User: The target is a DUF6911 family protein from Pseudomonadota.

Target sequence: MKFLLSWVIEDKGGHTYSFNWDFLKNLLINLKNSRGSITLSIIDRETGITSLQTQAENNNYLLTLEDETEDEIDIKSYFNELGEQGQIEILGDYWDKRQVTNDYSMILDMFSQYYLTGDINRDYIK

Starting nanobody, numbered sequentially along the chain: QVQLVESGGGSVQAGGSLRLSCAASGKTRHIKAYGWFRQAPGKEREGVAALPTPSGNPYYADSVKGRFTVSLDNAKNTVYLQMNSLKPEDTALYYCAANLQNFAFALNENIYVYWGQGTQVTVSA

Here is the predicted structure of the unmutated complex.
């Protein structure tokens, strides 16, 4: 698997094709109490999860993925069906509150799974 | 992977116009924004214009507002920079870039992952 990691945290960002877990983990740590996004992509993959992204503001986290088939990209996200309905603004866009979690540990775990295996547990992904 | 190929550069007199094109190929459906950047000799690269995809409000550097227009042909995966009322200070190597994140930082080169090789624009007095 060939990864591309891209990020913006506050107004500083970058991208790299070469990194280890500790580098990615430090970006995820820096995202706590900050605003920004981190995208991890498998660029040599034709089908399956080709991109995993978190967007964060005020310790509210979105988790989205691109699940690719031959000619389609299916955009899926964390979704808590039992959550409060409504909208919340994250990084200038409005989102369903049920797509938002404050569970940083879950975000970290999903990126760990994707980095290690190229897949994630989909129990909360819709 | 995304590849970006610029064209349309050249030499014009001050007050003239040029239209730059940037053809995108590969996995272009993952792109969240296109940007135009430029680097004049001896200067740092600077953002010129940016356009969210598939739609959204463009962003412009103050130095080009009202003179330059960025647009996107989604069917051709081609982004354009229409440059009118050109000035000698617009002389630069112009780069097309693409990003996977759509932020208020649209003119910050650090969010752009894919880059073209550049096309030269020269504006004579």
């Amino acid at each position: 698997m060939k990864f591309l990691l891209s990020w913006v945290i506050e107004d500083k960002g970058g991208h790299t094709y070469s990194f280890n877990w500790d580098f990615l983990k430090n970006l995820l740590i820096n995202l706590k109490n900050s605003r920004g996004s981190i995208t991890l992509s498998i660029i040599d993959r034709e089908t399956g999860i080709t991109s995993l992204q978190t967007q964060a503001e005020n310790n509210n986290y979105l988790l989205t993925l691109e699940d690719e088939t031959e000619d389609e990209i299916d955009i899926k996200s964390y979704f808590n069906e039992l959550g409060e309905q409504g909208q919340i603004e994250i990084l200038g866009d409005y989102w369903d509150k049920r797509q938002v979690t404050n569970d940083y540990s879950m975000i970290l775990d999903m990126f760990s799974q994707y980095y290690l295996t190229g897949d994630i547990n989909r129990d909360y992904i819709k | 992977q995304v590849q970006l190929v610029e064209s349309g550069g050249g030499s014009v007199q001050a007050g003239g116009s040029l239209r730059l094109s940037c053809a995108a190929s590969g996995k272009t459906r993952h792109i969240k924004a296109y940007g135009w950047f430029r680097q004049a000799p001896g200067k740092e690269r600077e953002g010129v214009a940016a356009l969210p995809t598939p739609s959204g409000n463009p962003y412009y550097a103050d130095s080009v507002k009202g003179r330059f227009t960025v647009s996107l042909d989604n069917a051709k995966n081609t982004v354009y920079l229409q440059m009118n009322s050109l000035k000698p200070e617009d002389t630069a190597l112009y780069y097309c870039a693409a990003n996977l994140q759509n932020f208020a930082f649209a003119l910050n080169e650090n969010i752009y992952v894919y880059w073209g090789q550049g096309t030269q624009v020269t504006v004579s007095a």

Model: All structures and binding effects described here are computed predictions, not laboratory measurements.

User: What does Q101V do in the nanobody's CDR3?

Model: Q101 hydrogen-bonds to target S6 and T39 and rests against W7. The design comes out about level in the prediction, so the start remains the working design. Valine simply leans on target T39, which suggests that glutamine's hydrogen bonds add little net benefit.

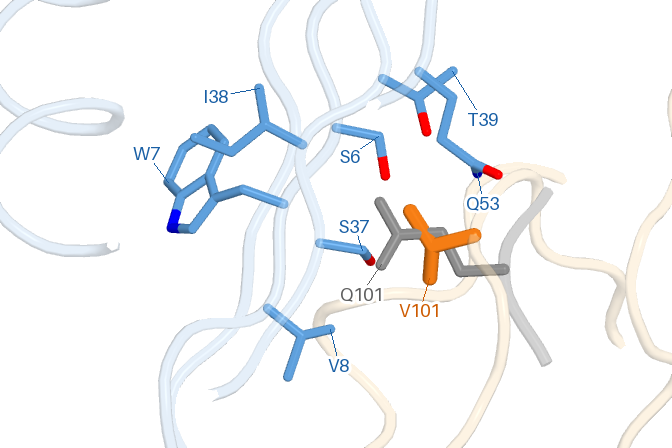
Q101V near target S6, W7 and T39, with the old side chain gray, the new one orange and target residues blue. Dashes in these pictures mark polar contacts in a single prediction; the text goes by what most predictions agree on, which may be fewer bonds.

User: What about Q101V together with F105G?

Model: Besides Q101's contacts, this involves a CDR3 ring lying against target V8, E10 and D11. The prediction is again about even, and neither substitution is kept. V101 meets target S6, while G105 only grazes target V8, so the ring seems dispensable here.

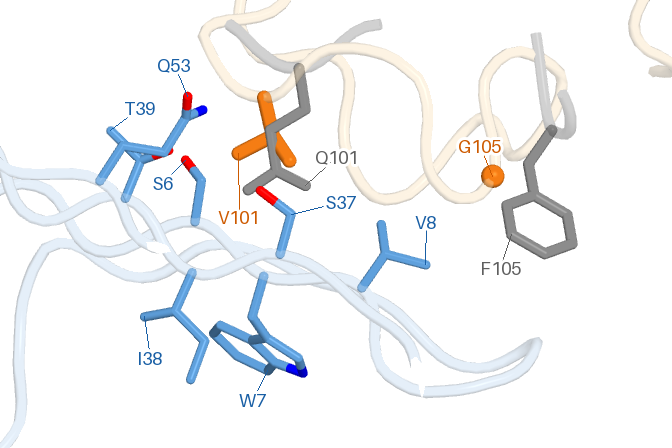
Q101V and F105G, with target S6, W7, V8 and T39.

User: And F105L, N108E and V113T, all in CDR3?

Model: F105 covers target V8, E10 and D11, N108 bonds to the target's D11 backbone, and V113 sits against target L4 and H15. This design comes out behind in the prediction and is dropped. It has no reliable placement, so contacts cannot identify the cause.

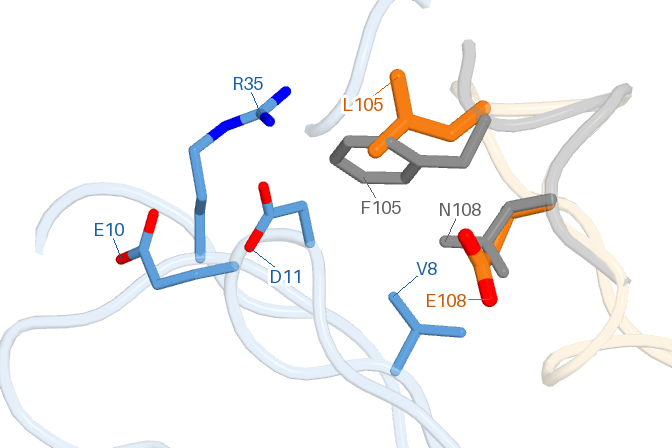
F105L and N108E overlaid on the earlier pose, near target V8, E10 and D11.

User: How do H30D, F105T and Y112K fare?

Model: In CDR1, H30 hydrogen-bonds to target E66 and touches I73. F105 lies on the target's V8 patch, and Y112 in CDR3 grazes target H15. The prediction puts the design far behind, with no dependable pose. Aspartate might repel target E66, but its effect is not isolated.

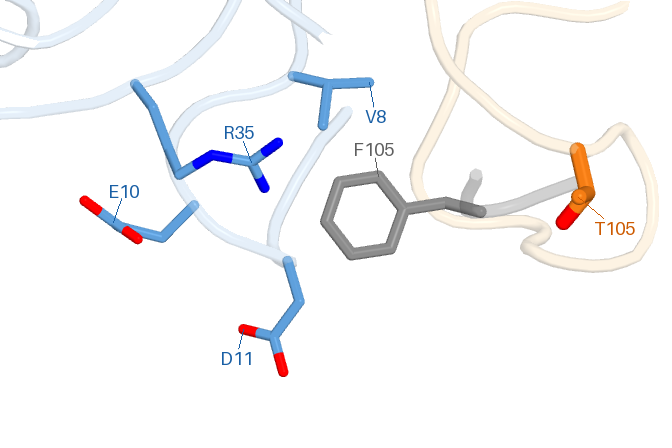
F105T overlaid on the earlier pose, beside target V8, E10 and D11.

User: Suppose the substitutions are H30Y, F103L and Y112L.

Model: H30 bonds to target E66, Y112 skims target H15, and F103 in CDR3 contacts target V8 and S37. This comes out far behind, leaving the working design unchanged. The modelled placement is uncertain, and any of these substitutions could be responsible.

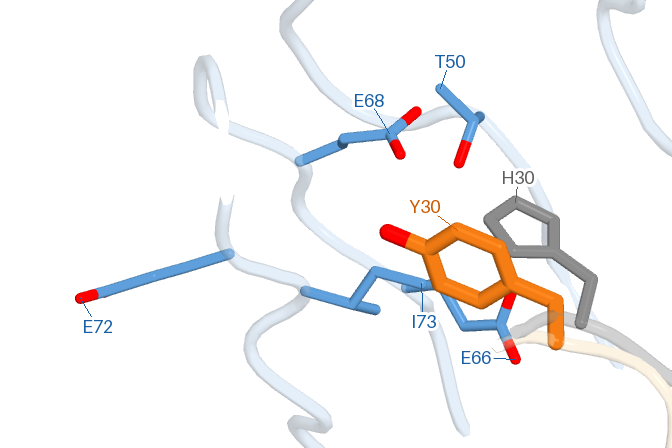
H30Y overlaid on the earlier pose, near target E66, E68 and I73.

User: What happens with R29Y, L100N and Q101V?

Model: R29 in CDR1 forms a salt bridge with target E68 and touches I73. In CDR3, L100 hardly reaches target L4, and Q101 bonds to target S6 and T39. The combination comes out ahead in the prediction and becomes the working design.

Y29 lies across target E66, E68 and I73, hydrogen-bonding to E68. N100 bonds to target S6 and, through its backbone, T39, while V101 covers target S6, W7 and V8. Binder I111 replaces N110 against target G13. Since Q101V alone is neutral, the gain probably needs tyrosine's broad face, a polar residue among the target strands' hydroxyls, or both.

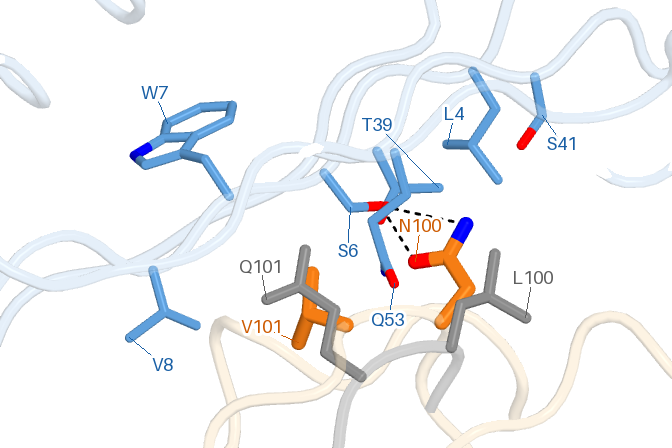
Q101V and L100N, with target L4, S6, W7, V8 and T39.

User: What about P52K and A106T?

Model: Neither P52 in CDR2 nor A106 in CDR3 has a steady target contact. The design comes out far ahead in the prediction, and both substitutions are carried forward.

K52 forms a salt bridge with target D93 and bonds to the L91 backbone, whereas T106 only brushes target D11. Binder V101 gains a backbone bond to target S37, F105 reaches target L91, and K27 loses its bond to the target's R45 backbone. The new charge pair is the likeliest explanation, though lysine is not tested alone.

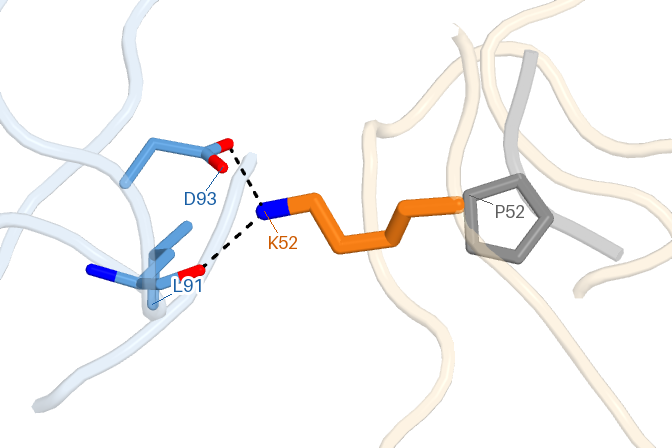
P52K beside target L91 and D93.

User: How about Y29R, S55G and N102L?

Model: Y29 contacts target E66, E68 and I73, and S55 in CDR2 grazes target D93. N102 in CDR3 hydrogen-bonds to target Q53 and touches Q55. The result falls far behind in the prediction and is set aside.

R29 regains its salt bridge to target E68, G55 makes no steady contact, and L102 touches target Q53 without bonding. Nearby CDR1 contacts rearrange, K52 loses its bond to target L91, and N100 its bond to target T39. The cost may therefore be spread across the interface.

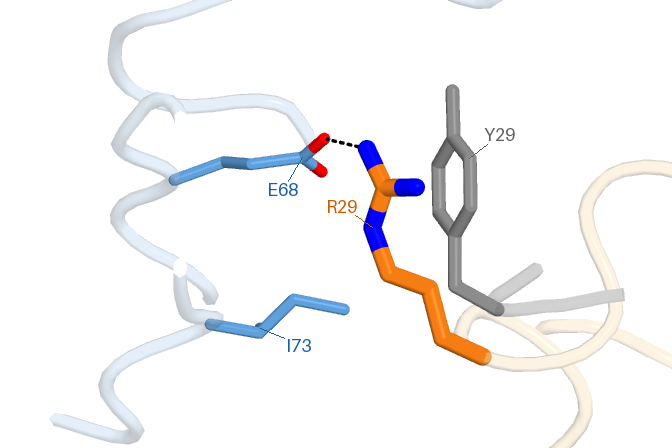
Y29R near target E68 and I73, with the old binder overlaid on the new pose.

User: And Y29W, F105L and V113G?

Model: Y29 bonds to target E68, F105 now rests on target L91, and V113 meets target L4 and H15. This design lands far behind, without a trustworthy predicted pose. Losing tyrosine's hydroxyl or valine's nonpolar surface could matter, but the effects cannot be separated.

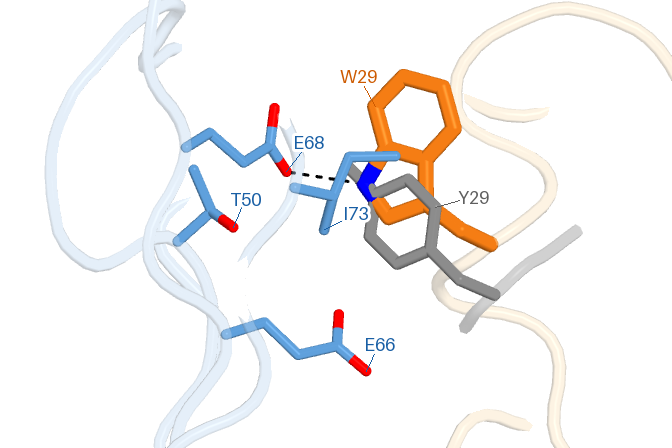
Y29W with target E66, E68 and I73.

User: What does N108D do alone?

Model: N108 now only skims the target's D11, K12 and G13. Aspartate comes out ahead in the prediction and joins the working design. It hydrogen-bonds to the target's G13 backbone, and binder T106 gains a bond to the target's D11 backbone. A carboxylate readily accepts bonds from backbone amides, which may secure this stretch of CDR3, perhaps helped by the positive charge of target K12.

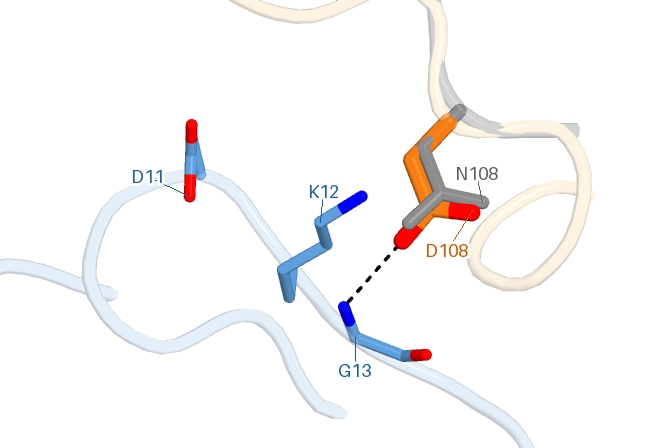
N108D beside target D11, K12 and G13.

User: And N102Y?

Model: N102 bonds to target Q53 and lies against Q55. The prediction places tyrosine behind, so asparagine stays. Y102 touches both glutamines and makes a backbone bond to target S37, but the Q53 bond disappears. Binder N100, V101 and F105 also lose interactions with target T39, S37 and L91, respectively. The bulky ring may displace its neighbours.

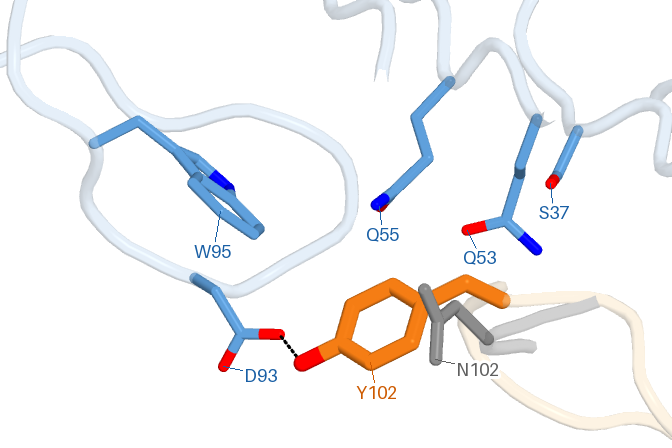
N102Y with target S37, Q53 and Q55.

User: What about Y112L by itself?

Model: Y112 makes only glancing contact with target H15. The design comes out far behind in the prediction and is discarded. Leucine still grazes H15, and the same neighbouring interactions vanish as with N102Y. Direct contacts do not explain so large a drop. Tyrosine may support CDR3's shape, which could also contribute to the earlier setbacks involving this position.

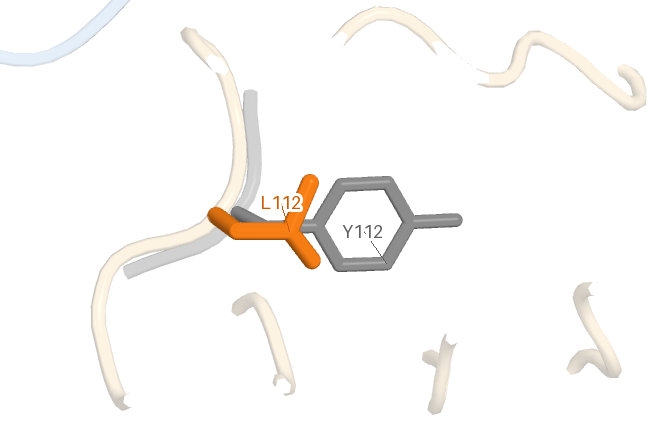
Y112L, with no target residue close enough to be drawn.

User: How does F103R fare?

Model: F103 now lies against target V8 and L91. Arginine comes out far behind, and the prediction cannot settle on a placement. A charged side chain probably suits these nonpolar neighbours poorly.

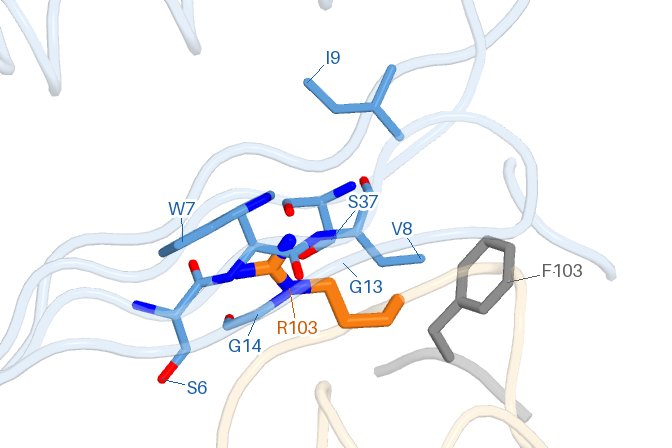
F103R overlaid on the earlier pose, near target W7, V8 and S37.

User: And F103L?

Model: It replaces the same ring against target V8 and L91. This design comes out behind in the prediction, so phenylalanine stays. Leucine keeps both contacts, although binder F105 loses target L91. The milder setback than with arginine suggests that nonpolar character helps, with a larger aromatic surface fitting better still.

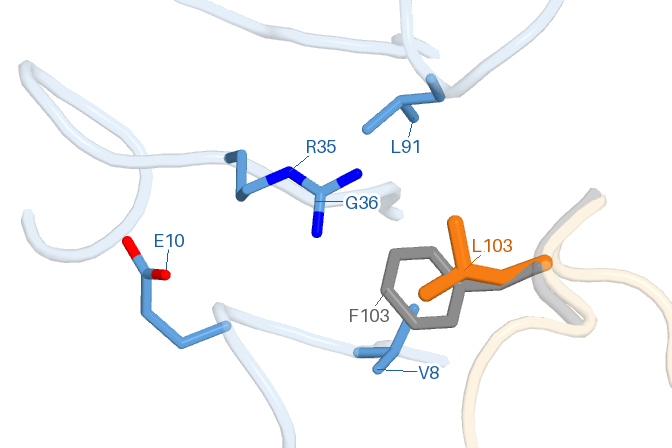
F103L with target V8 and L91.

User: What comes of K52R, N100Q and N102T?

Model: K52 engages target L91 and D93, N100 bonds to target S6, T39 and Q53, and N102 meets target Q53 and Q55. The prediction puts this combination ahead, making it the working design.

R52 preserves lysine's interactions. Q100 keeps asparagine's bonds, adds one to target S41 and reaches L4. T102 touches target Q55 and makes a backbone bond to S37, while binder V101 loses its own. Binder F103 and F105 both leave target L91. Glutamine's longer reach across the strands plausibly helps, though no substitution is isolated.

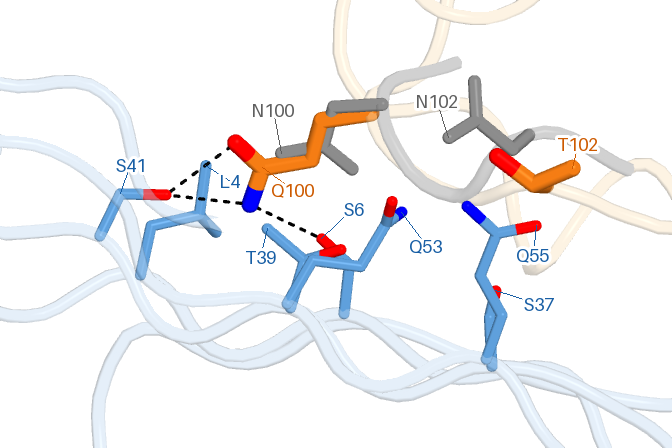
N100Q and N102T, with target L4, S6, S37, T39, S41 and Q55.

User: What about H30S, R52A and G56L?

Model: H30 bonds to target E66, R52 holds target L91 and D93, and G56 in CDR2 has no steady partner. The design finishes far behind in the prediction and is not kept. S30 scarcely reaches target E66, and neither A52 nor L56 makes a lasting contact. Binder F105 regains target L91, but Q100 sits less snugly on target S6. Losing the partners of the target's acidic residues is a likely cause.

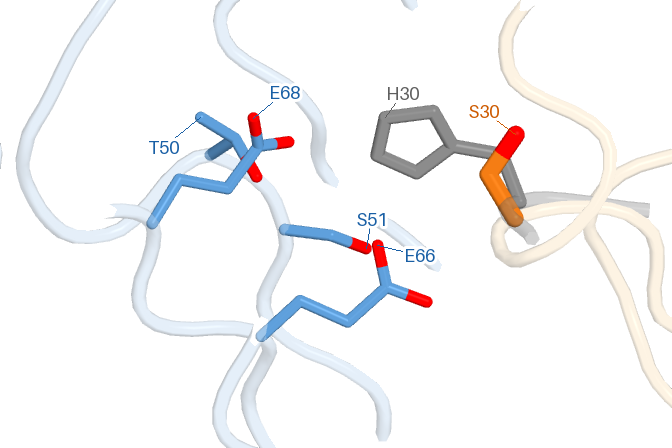
H30S near target E66 and E68.

User: And Q100E with V113I?

Model: Q100 bonds to target S6, S41, T39 and Q53, while V113 touches target L4 and H15. The pair comes out about level in the prediction, so the working design stands. E100 retains only its backbone bond to target T39, and I113 keeps valine's contacts. These contacts do not explain why losing glutamine's bonds costs so little.

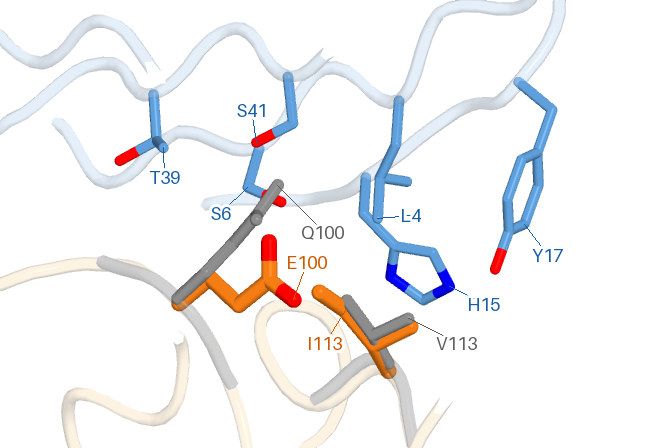
Q100E and V113I, with target L4, S6, H15, T39 and S41.

User: How do Y29N and D108N fare?

Model: Y29 bonds to target E68 and rests on I73, while D108 touches target K12 and bonds to the G13 backbone. The design comes out far behind, with no reliable predicted pose, and is dropped. D108N reverses an earlier gain, and shrinking tyrosine may add to the loss.

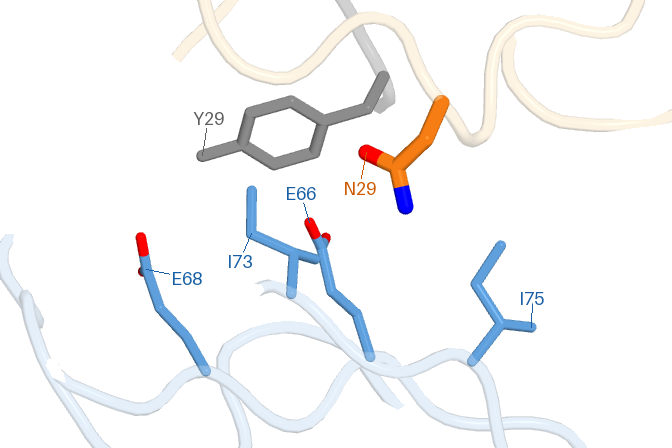
Y29N near target E66, E68 and I73.

User: Which design is best overall?

Model: The working design with R29Y, P52R, L100Q, Q101V, N102T, A106T and N108D comes out far ahead of the start, with a confidently predicted interface.

Its sequence: QVQLVESGGGSVQAGGSLRLSCAASGKTYHIKAYGWFRQAPGKEREGVAALRTPSGNPYYADSVKGRFTVSLDNAKNTVYLQMNSLKPEDTALYYCAANQVTFAFTLDENIYVYWGQGTQVTVSA

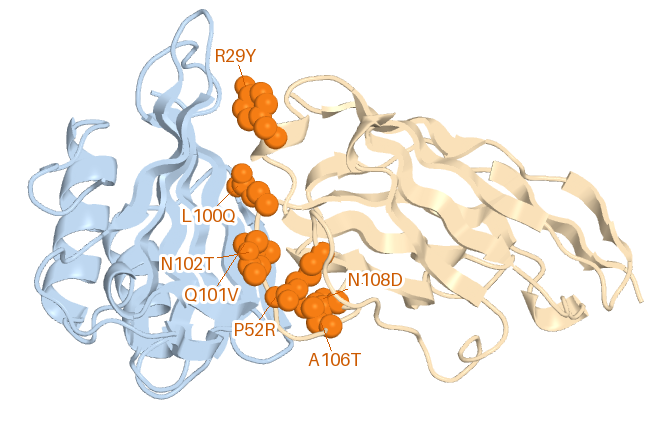
The whole final complex, with the target pale blue, the binder pale orange and side chains that differ from the start as orange spheres.

User: What does this target want from a binder?

Model: The predictions favor a CDR3 that matches the mixed surface of the target's strands: polar Q100 among target S6, T39 and S41, compact T102 by target S37 and Q55, and nonpolar V101 and aromatic F103 against target V8. Valine, or apparently isoleucine, at binder 113 suits target L4 and H15.

Around that core, they favor lysine or arginine at binder 52 for target D93, and aspartate at binder 108 for the target's G13 backbone. Binder Y29, H30 and K32 supply a ring, hydrogen bonds and positive charge to the target's E66, E68 and I73 patch.

The clearest evidence comes from single substitutions at binder 103, 108 and 112, while most other preferences rest on combinations. The predictions argue against arginine or leucine at 103, a bulky ring at 102, and stripping the side chains at 30 and 52 together. They also favor keeping Y112, even though it hardly touches the target.